# Shaping a nanobody against a Bacillales oxidoreductase

The starting design is a 124-residue nanobody that lays its CDR3 loop along a strand of its target, an oxidoreductase from Bacillales. All structures here are models, and every gain, loss or tie is a computed estimate, not a measurement.

Target sequence: MTDESSMQLAVDTIIEAEGRIDILINNAGYGSYGAIEDVTIEEAKQQFEVNVFGLARLTQLVLPHMREQRSGRIINTSSMGGRLTTYFGAWYHATKYAVEAFSDALRMEVKEFGIDVSVIEPGGIKTDWGFIAADKLADSAKGGAYEESALKTSEGMKKQYSSNMLSNPIVVTKAISKAINSNKPKPRYLIGFAAKPLVFLHAILPTRLFDKIIKSAS

Starting nanobody: QVQLQESGGGLVQTGGSLRLSCKASGRTFGFFEIAWSRQAPGKQREFVASIIWSTGSTYYSGSVKGRFTVSRDNAKETVYLQMNDLKPEDSAVYYCAAMPLFVISTKGGPLAYWGRGTQVTVSS

A model of the two together, with the target as the first chain:
Amino acid sequence: MTDESSMQLAVDTIIEAEGRIDILINNAGYGSYGAIEDVTIEEAKQQFEVNVFGLARLTQLVLPHMREQRSGRIINTSSMGGRLTTYFGAWYHATKYAVEAFSDALRMEVKEFGIDVSVIEPGGIKTDWGFIAADKLADSAKGGAYEESALKTSEGMKKQYSSNMLSNPIVVTKAISKAINSNKPKPRYLIGFAAKPLVFLHAILPTRLFDKIIKSAS
Amino acid sequence: QVQLQESGGGLVQTGGSLRLSCKASGRTFGFFEIAWSRQAPGKQREFVASIIWSTGSTYYSGSVKGRFTVSRDNAKETVYLQMNDLKPEDSAVYYCAAMPLFVISTKGGPLAYWGRGTQVTVSS
């Protein structure tokens, strides 16, 4: 994802085979939770390389083709964590906030070329990502000031991701399909467990009250 | 189209080792995240380990960290799961999944490809 020559080769291969590129889906969504002081800068940089810079580089490589075609669809996977953040979510959600800002600017830039940009914003989705994030959180906090809080939050995350409360991953696939196939794709598809209510609450509640709600749900 | 083929499962004694392989056919792993999951009878499938092919970054569940190692072989387009110090609770069907980090196309494409699984049984 961060190898520029490999990205260029992937784009060139499609152009050689098809003569055009109509769809780019940026589906990278890896991250680690942890207190800001516990997550190493190297781990934080890796999250940005995967979630932001890989996405940006591939977009740069694809855009000249879509612009010349005067058509194209770019679908970027963000998160409800690109609209709000949670306890211990600083670095991961920072990357998703960056995807939101990048996508908003891009959408305005490329509209005159007939290119559509859509952001998929999943909430709680039943996937393996939650377990990865929970384990990284617990590991990052060993021996530090946040060890007890991180372990408690990690256990809560694993319980939540083991439950039947979270949305089936098909909701993400369906939203991407809508963005690909609709005549007028939406700029945003906010979907899945808790996404719409939490984004709404984040928008209307005083900051300290929202912090309490998010912290208590951890 | 990507087809995944797991191999290396089998029966092993407690404390033993196995190495699982996941090989793609039809395409390379260039921009994929490759994950191992497992499912024991009567339990939900759980994450074991993953690797991002392009960067080599790895992630492990807490239950296997320190005992299992995921790695890649670029020349063979193969991901390995080295499983050491095996315990009876590690017994499960192990699945390989490949998830494209990007899709560049004229039509879109699948967001995940799954293998058929390989059985690992750890005897007491």

Numbering runs sequentially along each chain, without an antibody numbering scheme. In CDR3, Leu101, Val103 and Ser105 form backbone hydrogen bonds with the target between Asp22 and Ala28, while Phe102 and Ile104 rest against its Leu58. Phe31 of CDR1 lies on the target's first helix. Tyr59 of CDR2 and the framework residues Phe47, Gly62 and Lys65 meet another helix, from Asp128 to Asp139.

Each step makes substitutions in the working design, the best nanobody so far, and is compared with it.

## CDR3 along the target's strand, with CDR2 nearby

What happens with valine in place of Tyr59 and leucine in place of Phe102? Predicted binding is reduced, and the model cannot place the variant reliably. Tyr59 had touched the target's Tyr30 and Ile132, and Phe102 its Leu58. Both rings give way to smaller side chains, so lost packing is plausible, but neither substitution can be singled out.

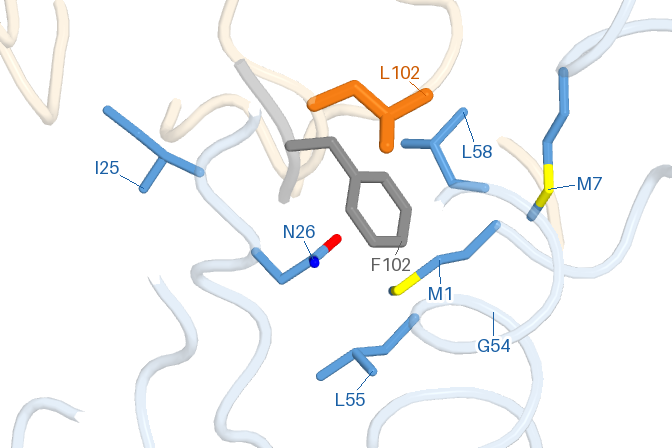
Leucine in place of Phe102, overlaid on the earlier pose near the target's Met7, Ile25 and Leu58, with the old side chain gray, the new one orange and target residues blue. Only one of the repeated predictions is pictured each time, with dashes for its possible hydrogen bonds; the text counts only contacts that most of the models share.

How does the nanobody fare with asparagine in place of Ile52, in CDR2, and isoleucine in place of Ser105? It comes out far behind in the prediction, with no dependable pose. Ile52 had no lasting target contact, whereas Ser105 paired its backbone with the target's Asp22 and Ile23. A branched side chain might crowd that pairing, though the two changes cannot be separated here.

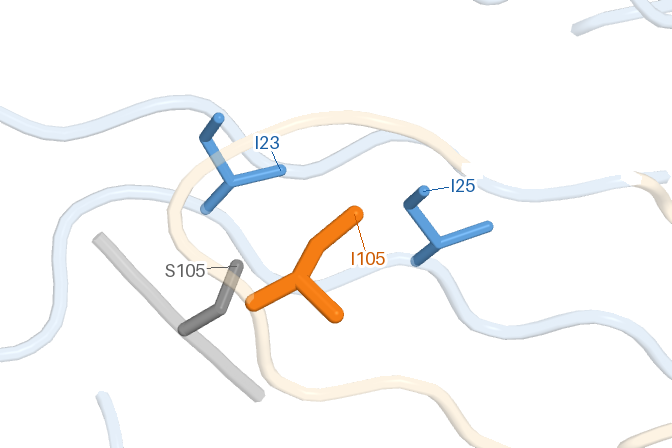
Isoleucine in place of Ser105, beside the target's Ile23 and Ile25.

What about tryptophan in place of Ile104? This is predicted to be harmful, and again the placement is uncertain. Ile104 sat against the target's Ile21 and Leu58, a hydrophobic spot that may be too tight for a broad, rigid double ring.

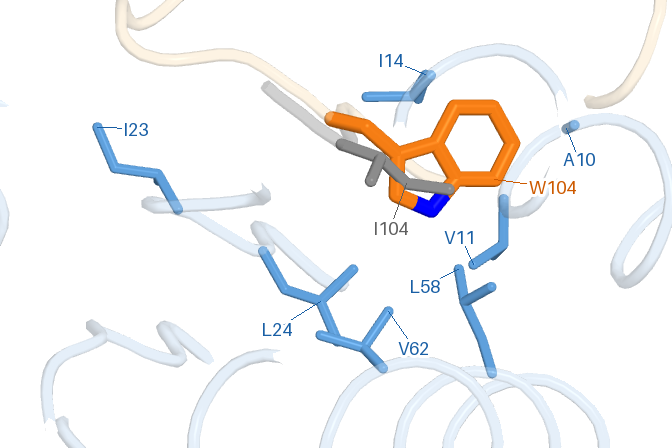
Tryptophan in place of Ile104, among the target's Ala10, Val11, Ile14, Leu24 and Leu58.

What does tyrosine do in place of Phe102? Predicted binding is improved. The ring keeps its contact with the target's Leu58 and now also meets Met7, Asn26 and Gly54. The added hydroxyl may suit a site that mixes greasy side chains with polar groups. Tyr102 enters the working design.

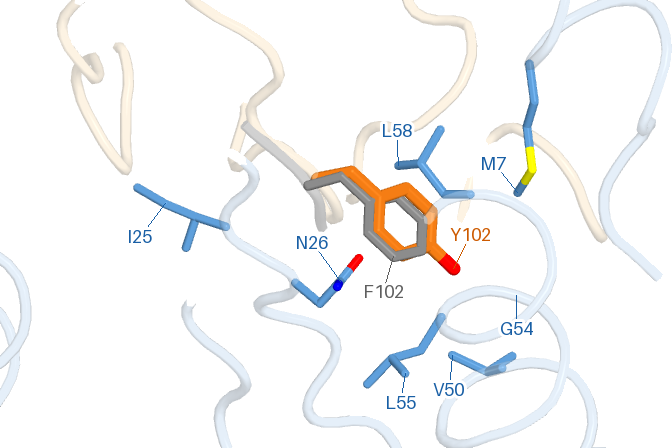
Tyrosine in place of Phe102, near the target's Met7, Asn26, Gly54 and Leu58.

Suppose valine goes in place of Leu101 and isoleucine in place of Val103: what follows? The pair is predicted to destabilize the complex greatly, and no trustworthy pose emerges. Leu101 had bonded through its backbone to the target's Asn27 and Ala28, and Val103 to Ile25, with packing against Ala28 and Ile25 as well. Even conservative swaps move branch points, which might upset this close fit.

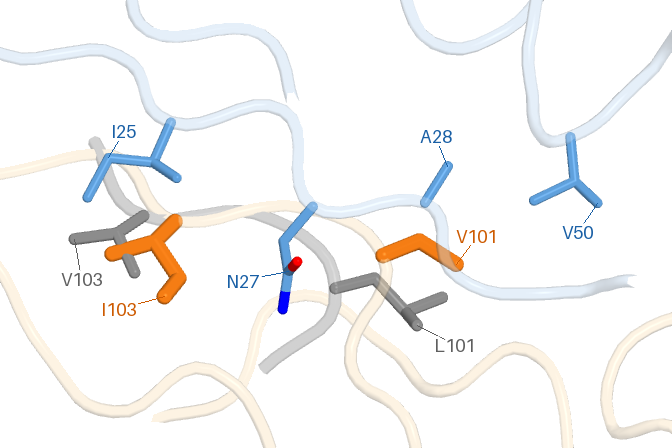
Valine in place of Leu101 and isoleucine in place of Val103, by the target's Ile25, Asn27 and Ala28.

Where do lysine in place of Met99, near the start of CDR3, and glycine in place of Ser105 leave the design? It comes out ahead in the prediction, and both are carried forward. Neither residue at 99 holds a steady target contact, and Gly105 keeps the backbone bonds to the target's Asp22 and Ile23. Glycine may ease the strands together, but the contacts do not explain the gain or show which substitution provides it.

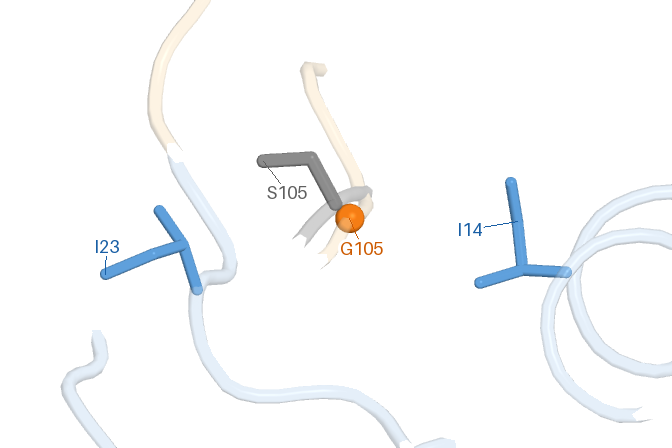
Glycine in place of Ser105, near the target's Ile14 and Ile23.

## CDR2 beside the target's Ile132

What is the effect of methionine in place of Tyr59? Predicted binding is essentially unchanged. Methionine touches the target's Ile132 and Lys136, as tyrosine does in the working design, and also reaches Tyr30. A flexible chain apparently covers this surface as well as a ring. Tyr59 stays.

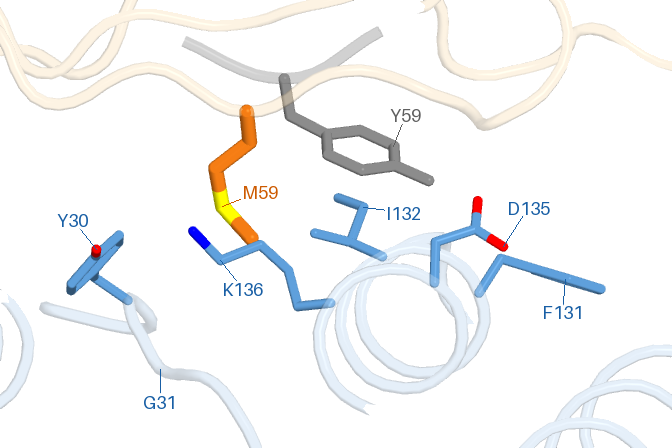
Methionine in place of Tyr59, near the target's Tyr30, Ile132 and Lys136.

And if serine goes in place of Tyr59, with valine in place of Pro100 in CDR3? The result is superior by the score, and both join the working design. Ser59 only grazes the target's Ile132 and Lys136, but Val100 forms a backbone hydrogen bond to Asn27, which proline merely brushed. Replacing proline frees a backbone NH, a possible source of the gain, though neither change is tested alone.

Elsewhere, the nanobody's Phe31 reaches the target's Ala10, Ser54 bonds to Asp3, and Tyr102 meets Ala28. Ile52 leaves the target's Tyr30, and Tyr102 gives up a bond to the backbone of its Val50.

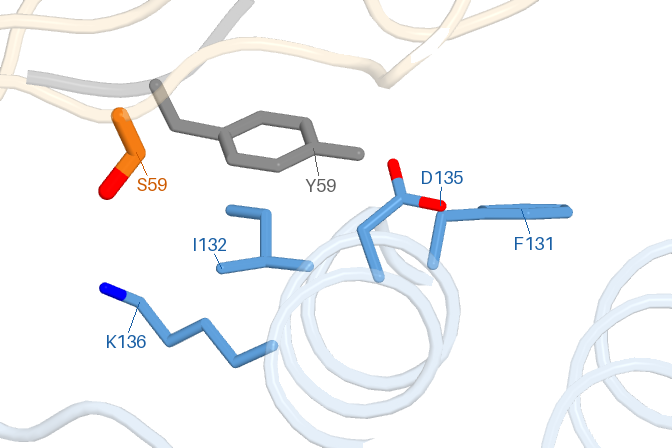
Serine in place of Tyr59, near the target's Ile132, Asp135 and Lys136.

## The middle of CDR3

What comes of methionine in place of Gly108? Predicted binding is sharply reduced, and the model finds no convincing placement. Gly108 had only skimmed the target's Ile23 and Ile180, so there is little lost contact to explain the drop. The loop in this design may accommodate the side chain poorly.

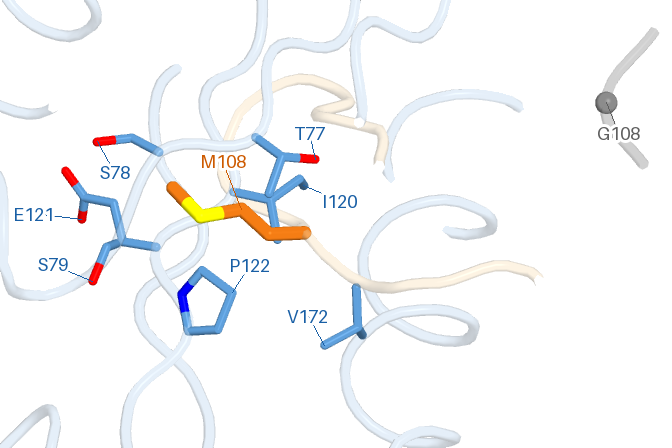
Methionine in place of Gly108, overlaid on the earlier pose, with the target's Thr77, Ser79, Ile120, Pro122 and Val172.

How about glutamine in place of Val103? It is predicted to be harmless, without real benefit, so valine stays. Glutamine keeps both the backbone bond and the packing with the target's Ile25, suggesting that its methylene groups can stand in for valine. The neighboring Ile104 shifts from the target's Ile21 toward Ala10, Val11 and Ile14.

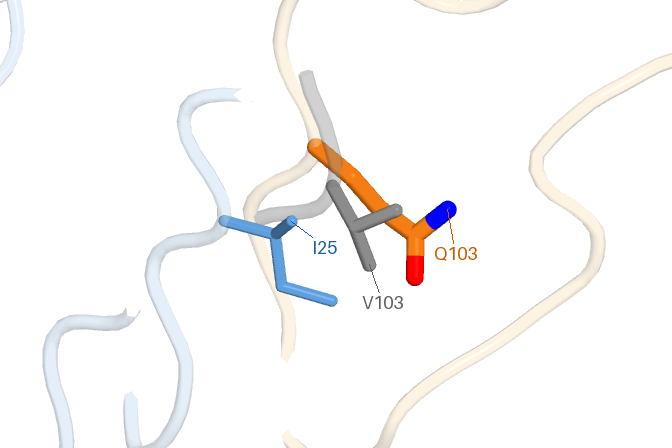
Glutamine in place of Val103, beside the target's Ile25.

What does isoleucine do by itself in place of Gly105? The variant is far inferior by the score. The backbone bond to the target's Ile23 survives, but that to Asp22 is lost. The framework also lets go: Phe47 leaves the target's Asp128, Gly62 loses its bond to Asp135, and Lys65 its salt bridge with Asp139. New contacts from the nanobody's Ile52, Ser57 and Lys99 do not compensate. Bulk at 105 seems to disturb the seating of the whole nanobody.

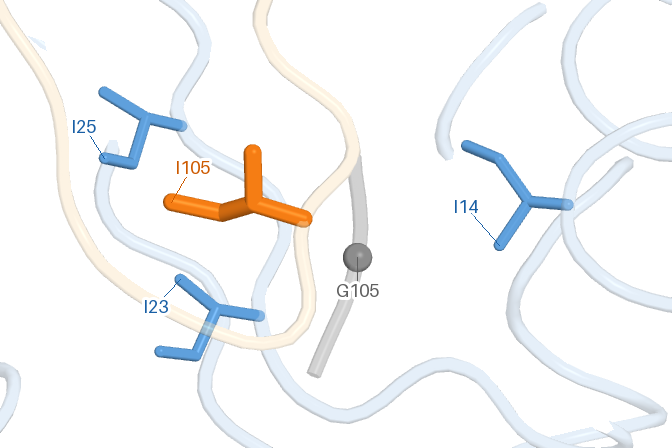
Isoleucine in place of Gly105, near the target's Ile14, Ile23 and Ile25.

## CDR1 and CDR2 at the target's N-terminus

What happens with arginine in place of Phe31 and phenylalanine in place of Ser54? Together they are predicted to be very harmful. Arg31 makes no lasting contact where the ring covered the target's Ser6, Met7 and Ala10, and Phe54 only leans on Asp3 where serine had hydrogen-bonded. The pose shifts, breaking the bonds from Gly62 to the target's Asp135 and from Leu101 to its Ala28. Both look like mismatches: a charge on a largely nonpolar patch, and a greasy ring by a carboxylate.

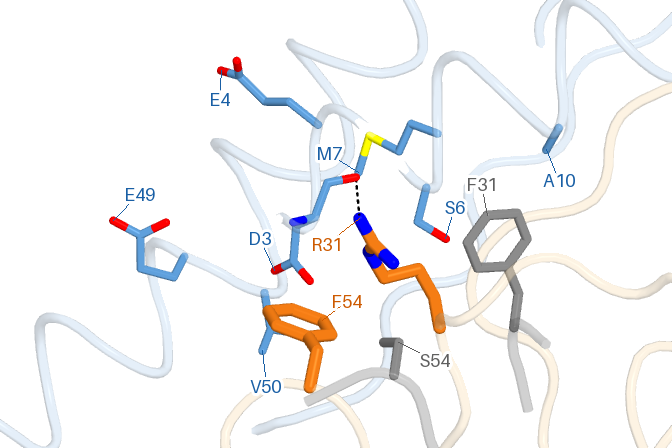
Arginine in place of Phe31 and phenylalanine in place of Ser54, near the target's Asp3, Ser6, Met7 and Ala10.

## Both faces of CDR3, and position 59

What if glutamine in place of Val103 and methionine in place of Gly108 come together? The combination is predicted to stabilize the complex, and both are kept. Gln103 holds on to the target's Ile25, while Met108 now lies against Ile176, Ser177 and Ile180, a largely hydrophobic helix face suited to methionine. The nanobody's Ile52 and Ser57 engage the target's Tyr30, and Tyr102 regains its bond to the Val50 backbone, though Ser54 releases Asp3.

Alone, one substitution was neutral and the other very harmful in the prediction. Glutamine may let the loop adopt a shape in which methionine fits.

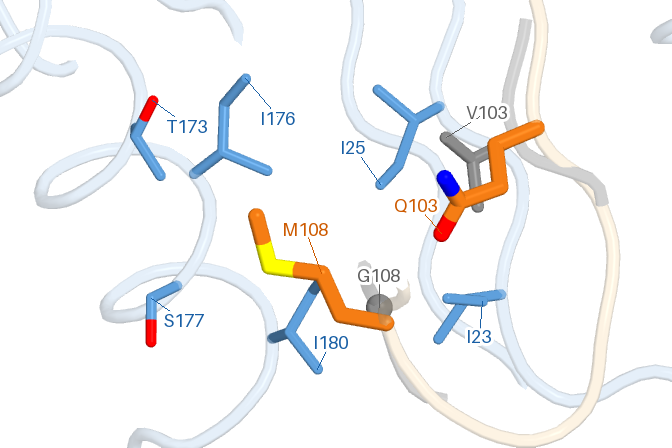
Glutamine in place of Val103 and methionine in place of Gly108, with the target's Ile25, Ile176, Ser177 and Ile180.

How does alanine do in place of Tyr102? Predicted binding is about the same, and tyrosine is retained. Alanine only brushes the target's Ile25, Asn26 and Leu58, giving up the ring's broad packing and the bond to Val50, while the nanobody's Ile104 slips back toward the target's Ile21. The contacts do not explain the tie. Perhaps the rest of the interface now holds well enough without the ring.

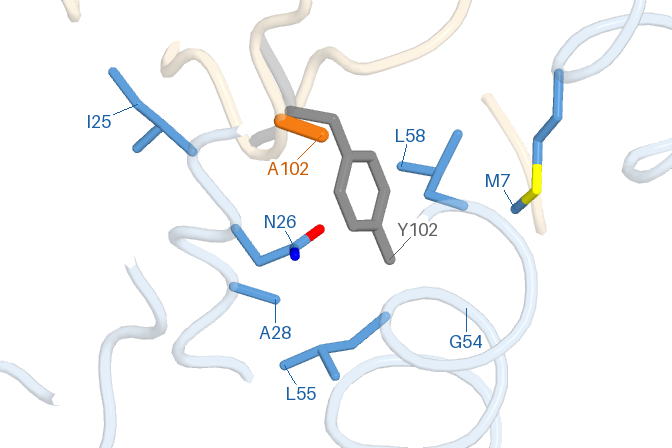
Alanine in place of Tyr102, near the target's Met7, Ile25, Asn26 and Leu58.

What do glutamate in place of Lys99 and leucine in place of Gly105 bring? The variant falls far behind in the prediction. Position 99 stays marginal, grazing the target's Asn27. Leu105 keeps both backbone partners and presses against Ile23, but CDR2 loses its hydrogen bonds to the target's Tyr30 and Lys136. This echoes the trouble with isoleucine at 105, although the charge reversal may contribute.

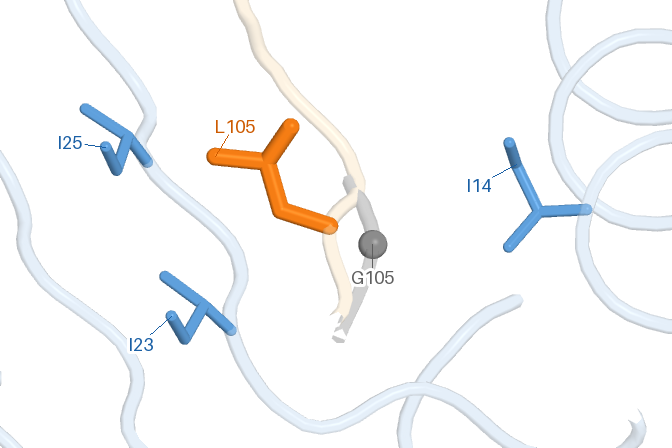
Leucine in place of Gly105, near the target's Ile14, Ile23 and Ile25.

What about asparagine in place of Ser59 and alanine in place of Gly105? The two designs are about level by the score, so neither substitution is adopted. Asn59 preserves serine's hydrogen bond to the target's Lys136 and adds contact with Ile132, while Ala105 keeps the pairing with Asp22 and Ile23. Despite small losses at the nanobody's Ser57 and Ile104, a methyl group at 105 appears to fit.

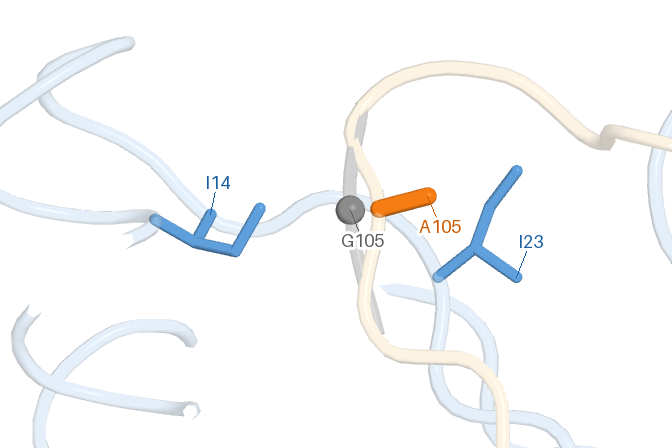
Alanine in place of Gly105, near the target's Ile14 and Ile23.

And what of tryptophan in place of Ser59 with proline in place of Leu101? Predicted binding is greatly reduced. Trp59 rests on the target's Lys136 without the hydrogen bond. Pro101 retains the modelled backbone contacts with Asn27 and Ala28, although proline cannot donate a hydrogen bond. Met108 gains packing, but Phe31, Ile52 and Ser57 each lose a target contact. Bulk at 59 or rigidity at 101 could be responsible.

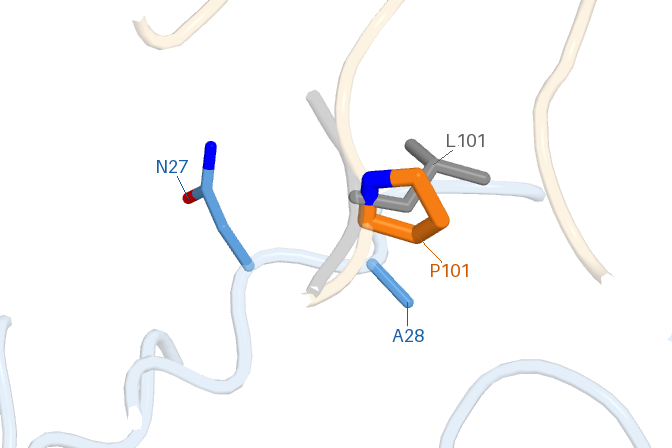
Proline in place of Leu101, beside the target's Asn27 and Ala28.

## What this target wants from a binder

The best design overall carries Ser59, Lys99, Val100, Tyr102, Gln103, Gly105 and Met108. It comes out far ahead of the starting nanobody in the prediction, with a confidently modelled interface.

Final nanobody: QVQLQESGGGLVQTGGSLRLSCKASGRTFGFFEIAWSRQAPGKQREFVASIIWSTGSTSYSGSVKGRFTVSRDNAKETVYLQMNDLKPEDSAVYYCAAKVLYQIGTKMGPLAYWGRGTQVTVSS

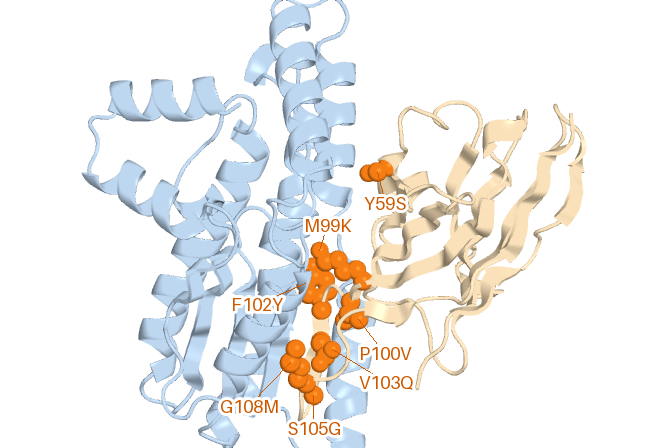
The whole final complex, with the target pale blue, the nanobody pale orange and side chains that differ from the start as orange spheres.

The predictions favor a CDR3 whose backbone, at positions 100, 101, 103 and 105, bonds to the target from Asp22 to Ala28. Position 105 does best small, as glycine or alanine. Ile104 suits the hydrophobic site by the target's Leu58, and Leu101 is worth keeping, though its replacements came only in pairs. Tyrosine beats phenylalanine at 102, yet alanine ties with it in the mature interface. Methionine at 108 is favored against the target's Ile176 and Ile180 when Gln103 accompanies it.

Outside CDR3, the favored models keep Phe31 on the target's first helix, and Phe47, Gly62 and Lys65 on the helix from Asp128 to Asp139. Position 59 is more tolerant, with serine or asparagine able to bond to the target's Lys136.

The predictions argue against bulk at 105, tryptophan at 104 and methionine at 108 alongside Val103. They also disfavor Arg31 with Phe54, and Trp59 with Pro101, without showing which member of each pair does the damage.